# Side-chain substitutions in a minibinder against a MazG-like protein

The target was a MazG-like nucleotide pyrophosphohydrolase family protein.

Target sequence: MAVRPTEKWRHDADVLWRRPEPLLELIDEAFGAFEGEVAGLGEDPDDEKVFDVIRRVVVELNVLDQEHGAAFDEVDRADLCAYIEEVLTEHGIDLPALAERRGIKPSEITDEWREW

Starting binder sequence: MKRKYTKAERMERREIQRWSNRAKKIREYIEENGITGELAEKAKEIIKILEELLKKGLPPSKEFADELKELAKALEAQ

Modelled complex:
Amino acid sequence: MAVRPTEKWRHDADVLWRRPEPLLELIDEAFGAFEGEVAGLGEDPDDEKVFDVIRRVVVELNVLDQEHGAAFDEVDRADLCAYIEEVLTEHGIDLPALAERRGIKPSEITDEWREW
Amino acid sequence: MKRKYTKAERMERREIQRWSNRAKKIREYIEENGITGELAEKAKEIIKILEELLKKGLPPSKEFADELKELAKALEAQ
């Protein structure tokens, strides 16, 4: 099972770099919804249903990032994107094939909607 | 009211905003915890340099950012 970036972030010893707990709780809520939606896709989901699930979590993270003053830096972005990809892959989504059918790189599956 | 920018321009502006927020957090931490002495004065000087870079739309270098992270750790140890 993929480990949420928020678990790592909570154990960051550097208080000044630690994210506020309310933000971490809201990110956890967004990932909980995402995880439930991915689990509900079933076997061989339509590509658009997969991208809708990706879009929803990315847009929620946009809101959280904006509300917290551009909270996510480039390391956070890498962590968040890797987690999204890990969850999808663990549930049988072939990301390289999905991306190829969409005409994008596998690293770009969040790019259309991501503002962080 | 936000303007529409390219994604690359938005990411650059967001990096500047993040560093501005970090500078503010360090200043607030020093004030709220009553930190004084050479460490506090060094931190304020380094933050002043960062703030001047940010006013010019320039993010800190990796080396400068690493120094700031070490400084924040030292402040927390007070």
């Amino acid at each position: 099972m993929a480990v949420r970036p928020t678990e790592k972030w909570r154990h960051d010893a550097d208080v000044l770099w630690r994210r506020p707990e309310p933000l971490l709780e809201l990110i956890d809520e967004a990932f909980g919804a995402f995880e439930g939606e991915v689990a509900g896709l079933g076997e061989d989901p339509d590509d658009e249903k997969v991208f809708d699930v990706i879009r929803r979590v990315v847009v929620e993270l946009n809101v959280l990032d904006q509300e917290h003053g551009a909270a996510f830096d480039e390391v956070d972005r890498a962590d968040l994107c890797a987690y999204i990809e890990e969850v999808l892959t663990e549930h049988g989504i072939d990301l390289p094939a999905l991306a190829e059918r969409r005409g994008i790189k596998p690293s770009e599956i969040t790019d259309e909607w991501r503002e962080w | 009211m936000k303007r529409k920018y390219t994604k690359a321009e938005r990411m650059e502006r967001r990096e500047i905003q993040r560093w501005s927020n970090r500078a503010k957090k360090i200043r607030e931490y020093i004030e709220e915890n009553g930190i004084t002495g050479e460490l506090a004065e060094k931190a304020k000087e380094i933050i002043k340099i960062l703030e001047e870079l940010l006013k010019k739309g320039l993010p800190p270098s990796k080396e400068f950012a690493d120094e700031l992270k070490e400084l924040a750790k030292a402040l927390e140890a007070q």

All structures and outcomes were computed rather than measured, with each effect drawn from a comparison of predicted interfaces.

## Trial 1

Substituting binder Ala72 to Lys, in helix 3, ranked better than the starting design. The start could not be placed reliably on the target, whereas Lys72 formed a salt bridge with target Asp14 and lay against target Leu16 and Trp17. Lysine probably suited this loop because it combines a hydrocarbon stem with a positive tip. The substitution was carried forward.

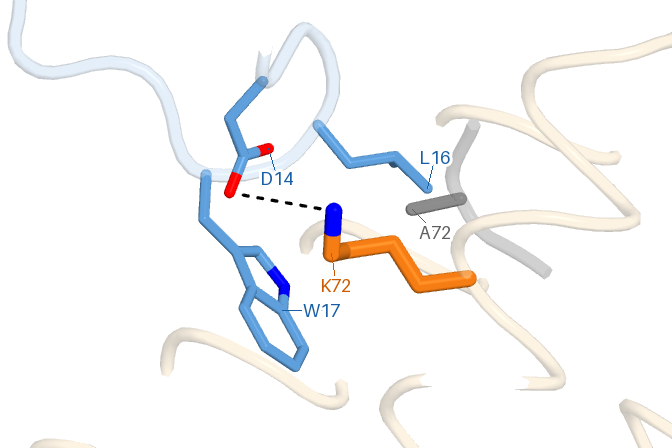
Ala72 to Lys beside target Asp14, Leu16 and Trp17, with the old side chain gray, the new one orange and target residues blue. Here and below, any dashes link polar atoms that lie close in one sampled model; the description keeps to bonds found in a majority of the models.

## Trial 2

Binder substitutions Arg10 to Glu, Asn21 to Ser and Glu76 to Phe together ranked far worse than the best design so far and were dropped. No dependable binding pose remained. Arg10 had paired with target Glu115, while Asn21 and Glu76 had hydrogen-bonded to the target backbone, at Gly69 and at Val15 and Leu16, respectively. Reversing a charge opposite Glu115 was plausibly harmful, but the effects could not be separated.

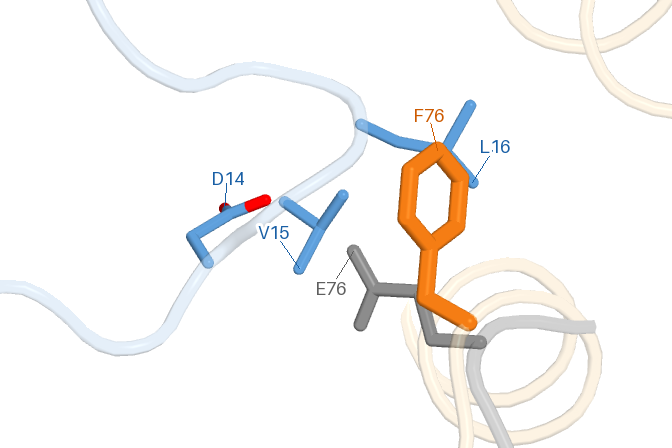
Glu76 to Phe near target Asp14, Val15 and Leu16, with the variant overlaid on the earlier pose.

## Trial 3

With Arg14 to His, Arg18 to Asn and Glu38 to Pro, the binder scored far above the best design so far. His14 replaced a salt bridge to target Asp65 with a hydrogen bond and still nestled against target Ala70 and Trp116. Asn18 bonded to the target backbone at Ala70, where Arg18 had reached that of Phe72. Position 38, in helix 2, made no consistent contact either way.

Nearby, binder Met11 gained contact with target Glu115, and binder Arg22 paired with target Glu74. The shorter side chains may have let helix 1 seat better. All three substitutions were kept.

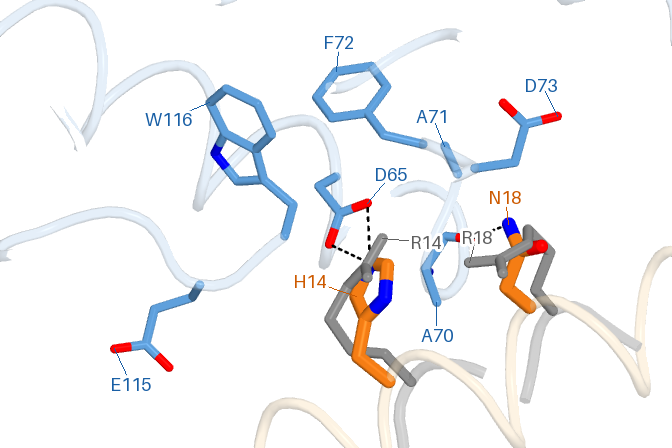
Arg14 to His and Arg18 to Asn among target Asp65, Ala70, Phe72, Asp73 and Trp116.

## Trial 4

Changing binder Asn18 to Asp, Asn21 to Ala and Arg22 to Leu was expected to reduce affinity greatly, and the set was discarded. The variant's placement was uncertain. Both asparagines had bonded to the backbone of the target's Gly69–Ala70 stretch, and Arg22 had paired with target Asp73 and Glu74. Removing hydrogen-bond donors and a positive charge, while adding an acid, probably suited this acidic surface poorly.

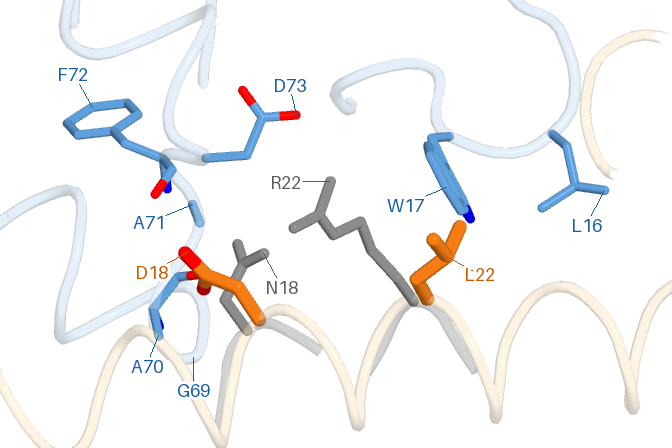
Asn18 to Asp and Arg22 to Leu near target Trp17, Ala70 and Asp73, with the variant overlaid on the earlier pose.

## Trial 5

The binder carrying Arg22 to Phe, Lys69 to Phe and Lys72 to Met ranked worse and was not kept. All the new side chains still touched target Trp17, but the salt bridges of the old ones, to target Asp14, Asp73 and Glu74, disappeared. Nonpolar contact apparently did not make up for the lost charge pairing.

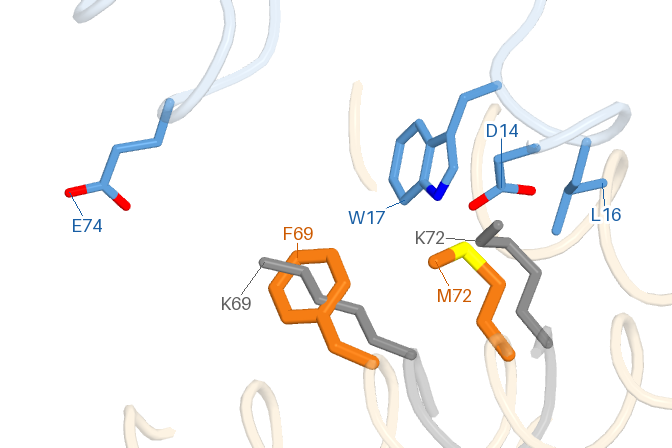
Lys72 to Met and Lys69 to Phe beside target Asp14, Leu16, Trp17 and Glu74.

## Trial 6

Reverting binder His14 to Arg, with no other change, scored far below the best design so far. Arginine regained its salt bridge with target Asp65 but brought its charge close to target Arg77. Binder Arg10 and Met11 also lost their hold on target Glu115. The long cation thus seemed to disturb neighbouring contacts, suggesting that histidine had contributed to the gain in trial 3. His14 stayed.

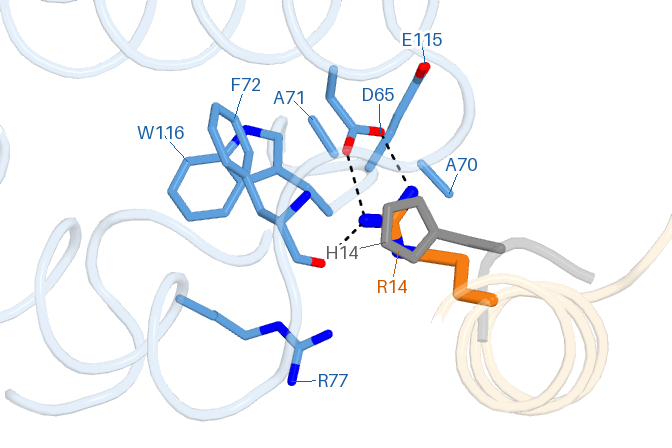
His14 to Arg among target Asp65, Ala70, Phe72, Arg77 and Trp116.

## Trial 7

Binder substitutions Met11 to Leu, Arg22 to Lys and Ala65 to Lys were together expected to enhance affinity, and all were carried forward. Leu11 rested on target Glu115 and Trp116, as methionine had. Lys22 preserved the contacts with target Trp17 and Asp73 but not the salt bridge to Glu74. That target acid instead paired with binder Lys65, at a helix 3 position that had made no lasting contact. Sharing the acids between separate lysines may have helped, though no substitution was tested alone.

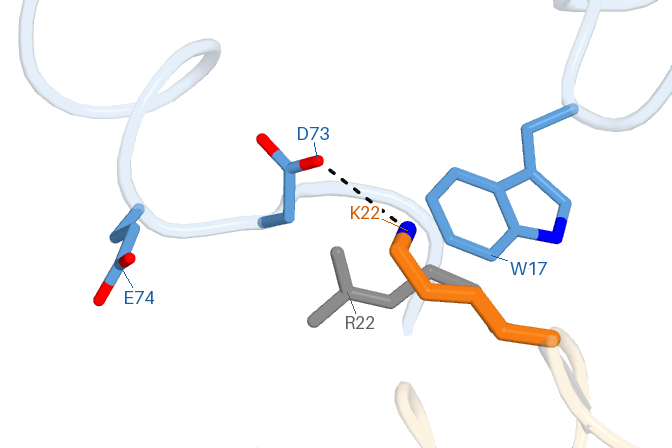
Arg22 to Lys beside target Trp17, Asp73 and Glu74.

## Trial 8

Combining Lys22 to Leu, Leu68 to Trp and Lys72 to Glu in the binder ranked far worse, so the best design so far stood. The salt bridges to target Asp73 and Asp14 were lost. Leu22 and Glu72 engaged target Arg18 instead, which the bulky Trp68 only grazed. Farther away, binder Arg10 and Leu11 let go of target Glu115, suggesting that the whole binder had shifted.

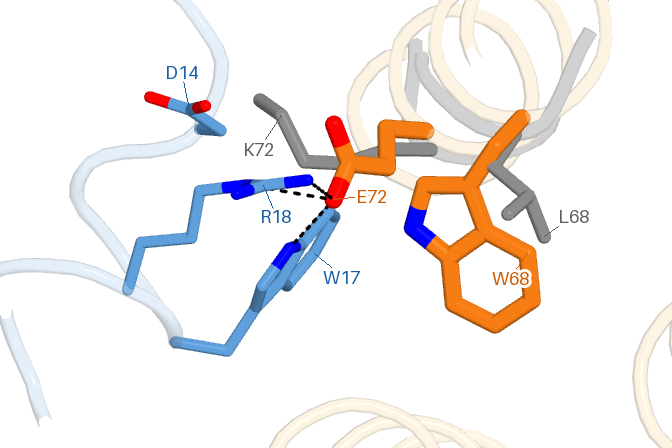
Lys72 to Glu and Leu68 to Trp near target Asp14, Trp17 and Arg18, with the old binder overlaid on the new pose.

## Trial 9

On its own, binder Asn18 to Tyr scored below the best design so far and was rejected. The ring spread across target Ala70 through Asp73, but asparagine's hydrogen bonds to the target backbone at Ala70 and Ala71 were gone. Binder Lys22 also lost its backbone hydrogen bond to target Trp17 and its salt bridge to Asp73. A small polar side chain appeared to fit here better than a broad aromatic one.

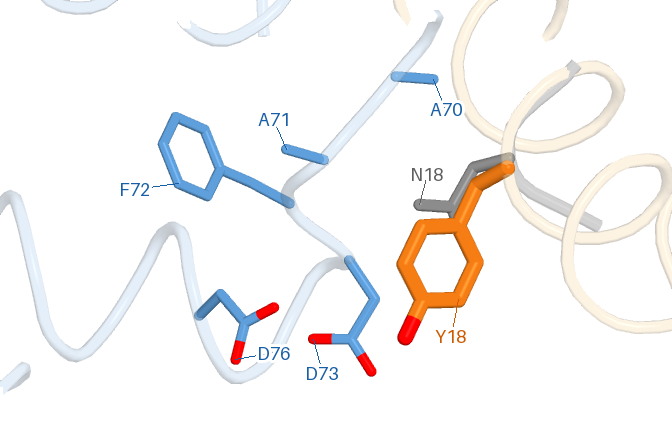
Asn18 to Tyr against target Ala70, Ala71, Phe72 and Asp73.

## Trial 10

A large drop in predicted affinity followed binder Leu11 to Val, Leu75 to Val and Glu76 to Asp, and none was retained. Val11 no longer held target Glu115 or Trp116, and Val75 only brushed target Leu16. Asp76 lost the hydrogen bonds to the target backbone at Val15 and Leu16 yet stayed near the like-charged Asp14. The Arg10 salt bridge to target Glu115 also vanished. The shortened side chains probably lacked the necessary reach.

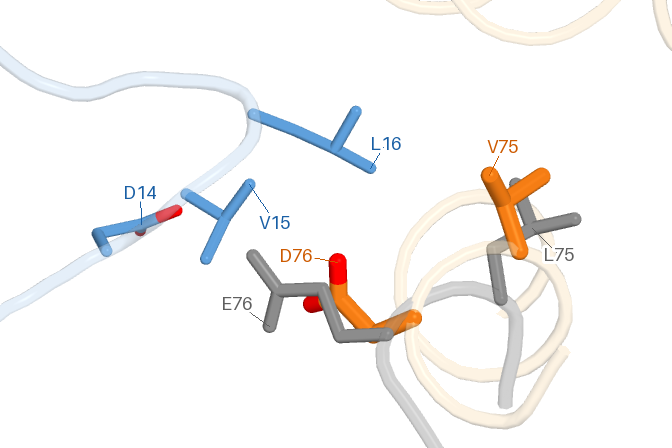
Glu76 to Asp and Leu75 to Val near target Asp14, Val15 and Leu16.

## Trial 11

Binder substitutions Lys25 to Ala, Leu68 to Ile and Lys69 to Tyr ranked better and became part of the best design so far. Ile68 and Tyr69 both settled against target Trp17, which their predecessors had scarcely reached, while Ala25 largely gave up lysine's contact with it. Closer enclosure of the indole ring by helix 3 was a plausible cause. Unlike trial 5, which also put an aromatic residue at position 69, this trial left the salt bridges intact.

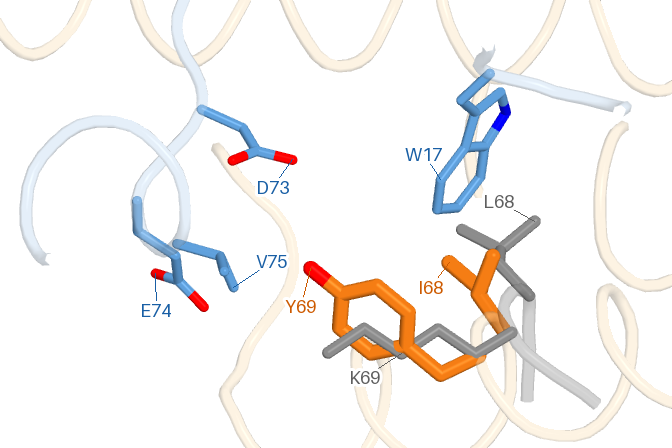
Lys69 to Tyr and Leu68 to Ile near target Trp17, Asp73 and Glu74.

## Trial 12

The variant with binder Arg10 to His, Lys22 to His and Tyr29 to Val scored far below the best design so far and was set aside. The histidines made hydrogen bonds in place of the salt bridges to target Glu115 and Asp73, probably a poor exchange for a largely uncharged side chain. Val29 still touched target Leu16, but binder Ile26 lost contact with both Leu16 and Trp17.

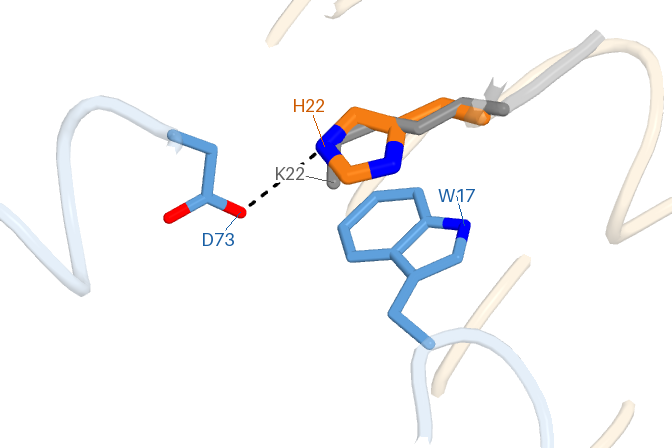
Lys22 to His beside target Trp17 and Asp73.

## Trial 13

Introducing His14 to Met, Tyr29 to Met and Glu76 to Tyr into the binder ranked far worse, and the set was dropped. No trustworthy pose emerged, so the new contacts could not be assessed. His14 had hydrogen-bonded to target Asp65, which methionine cannot do comparably, and Tyr29 and Glu76 had both bordered target Leu16. Disturbing both ends of the interface may have been too costly.

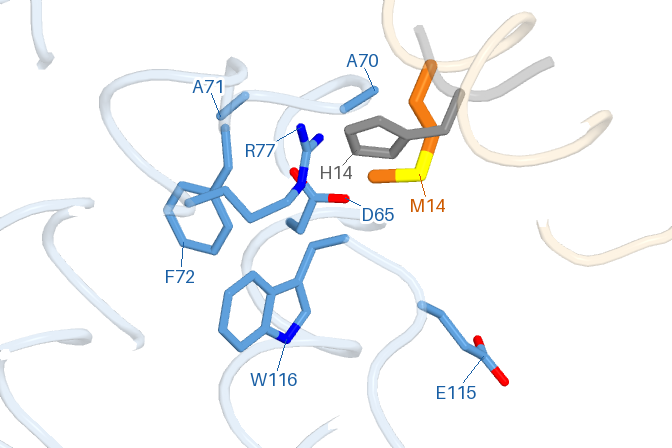
His14 to Met near target Asp65, Ala70, Phe72 and Trp116.

## Trial 14

Binder Leu11 to Lys, Asn21 to Asp and Glu76 to Asp were expected to reduce affinity sharply and were not adopted. Lys11 traded nonpolar contact with target Glu115 and Trp116 for likely repulsion from target Arg77 and Arg114. Asp21, lacking an amide donor, lost the bond to the target's Gly69 backbone. Asp76 still bonded to the target backbone at Leu16 but no longer at Val15.

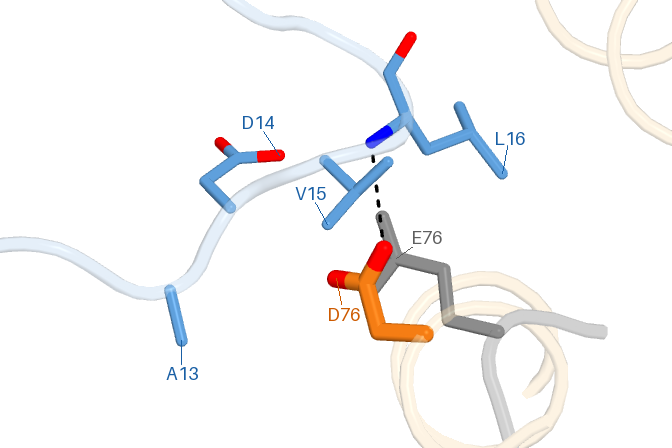
Glu76 to Asp near target Asp14, Val15 and Leu16.

## Trial 15

With Ala25 to Met, Ile68 to Val and Glu76 to Asn, the binder ranked worse, leaving the best design so far unchanged. Met25 and Val68 both touched target Trp17. Asn76 removed the like-charge pairing with target Asp14 and kept a backbone bond to Val15, but lost contact with Leu16. That loss may have outweighed the electrostatic relief, although the contacts gave no clear explanation.

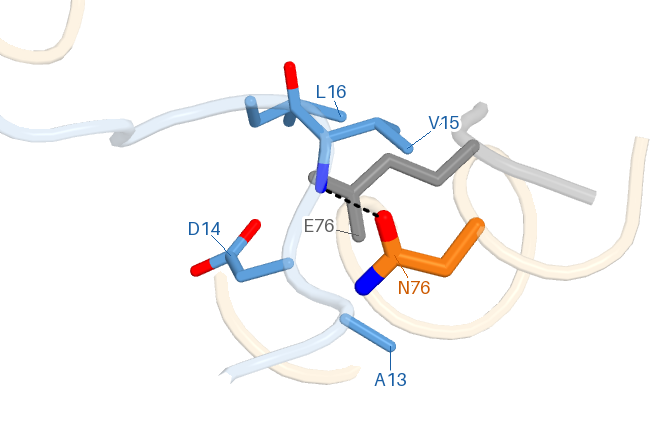
Glu76 to Asn near target Asp14, Val15 and Leu16.

## Trial 16

Binder substitutions Lys7 to Met, Ala25 to Val and Lys72 to Phe scored far below the best design so far and were discarded. Met7 touched target Asp111 but lacked lysine's hydrogen bonds to the backbone of Asp111, Glu112 and Arg114. Val25 met target Leu16, while Phe72 lay along target Asp14 to Leu16 without the salt bridge or the Trp17 contact. Binder Arg10 and Leu11 also disengaged from target Glu115. The added nonpolar contacts seemed unable to replace the polar anchors.

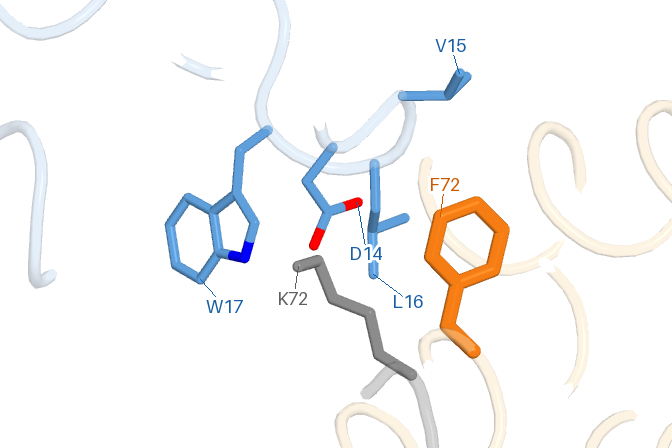
Lys72 to Phe beside target Asp14, Val15, Leu16 and Trp17.

## The best design and what the target favors

The design from trial 11 was the best overall. It ranked far better than the start and had a confidently predicted interface.

Final binder sequence: MKRKYTKAERLERHEIQNWSNKAKAIREYIEENGITGPLAEKAKEIIKILEELLKKGLPPSKEFKDEIYELKKALEAQ

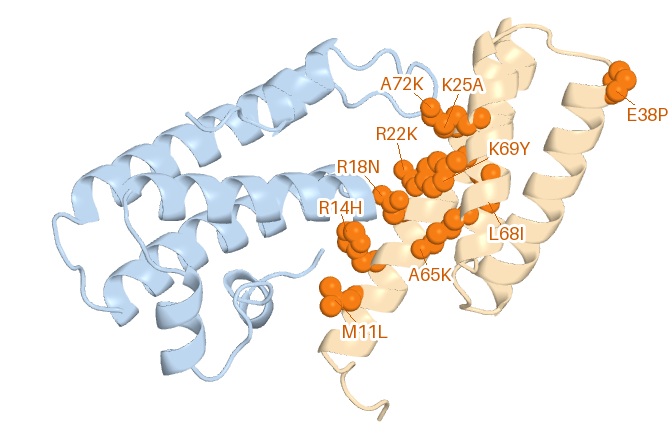
The final complex, with the target pale blue, the binder pale orange and side chains that differ from the start as orange spheres.

The predictions favored positive binder side chains facing the target's acids: Lys72 at Asp14, Lys22 at Asp73, Lys65 at Glu74 and Arg10 at Glu115. They also favored nonpolar cover of target Leu16 and Trp17, supplied by binder Trp19, Ile26, Tyr29, Ile68, Tyr69 and Leu75, and of target Trp116 by binder Leu11.

Compact polar residues were preferred along the middle of helix 1, with His14 bonding to target Asp65, and Asn18 and Asn21 to the target backbone from Gly69 to Ala71. Binder Lys7 and Glu76 held the target backbone at opposite ends of the site, the latter despite nearby Asp14. Only the preferences at positions 14, 18 and 72 were tested singly; the rest were inferred from contacts and combined substitutions.

The predictions argued against arginine at binder position 14, a bulky ring at 18, a positive charge at 11, shorter side chains at 11, 75 and 76, and trading salt bridges for hydrophobic contact.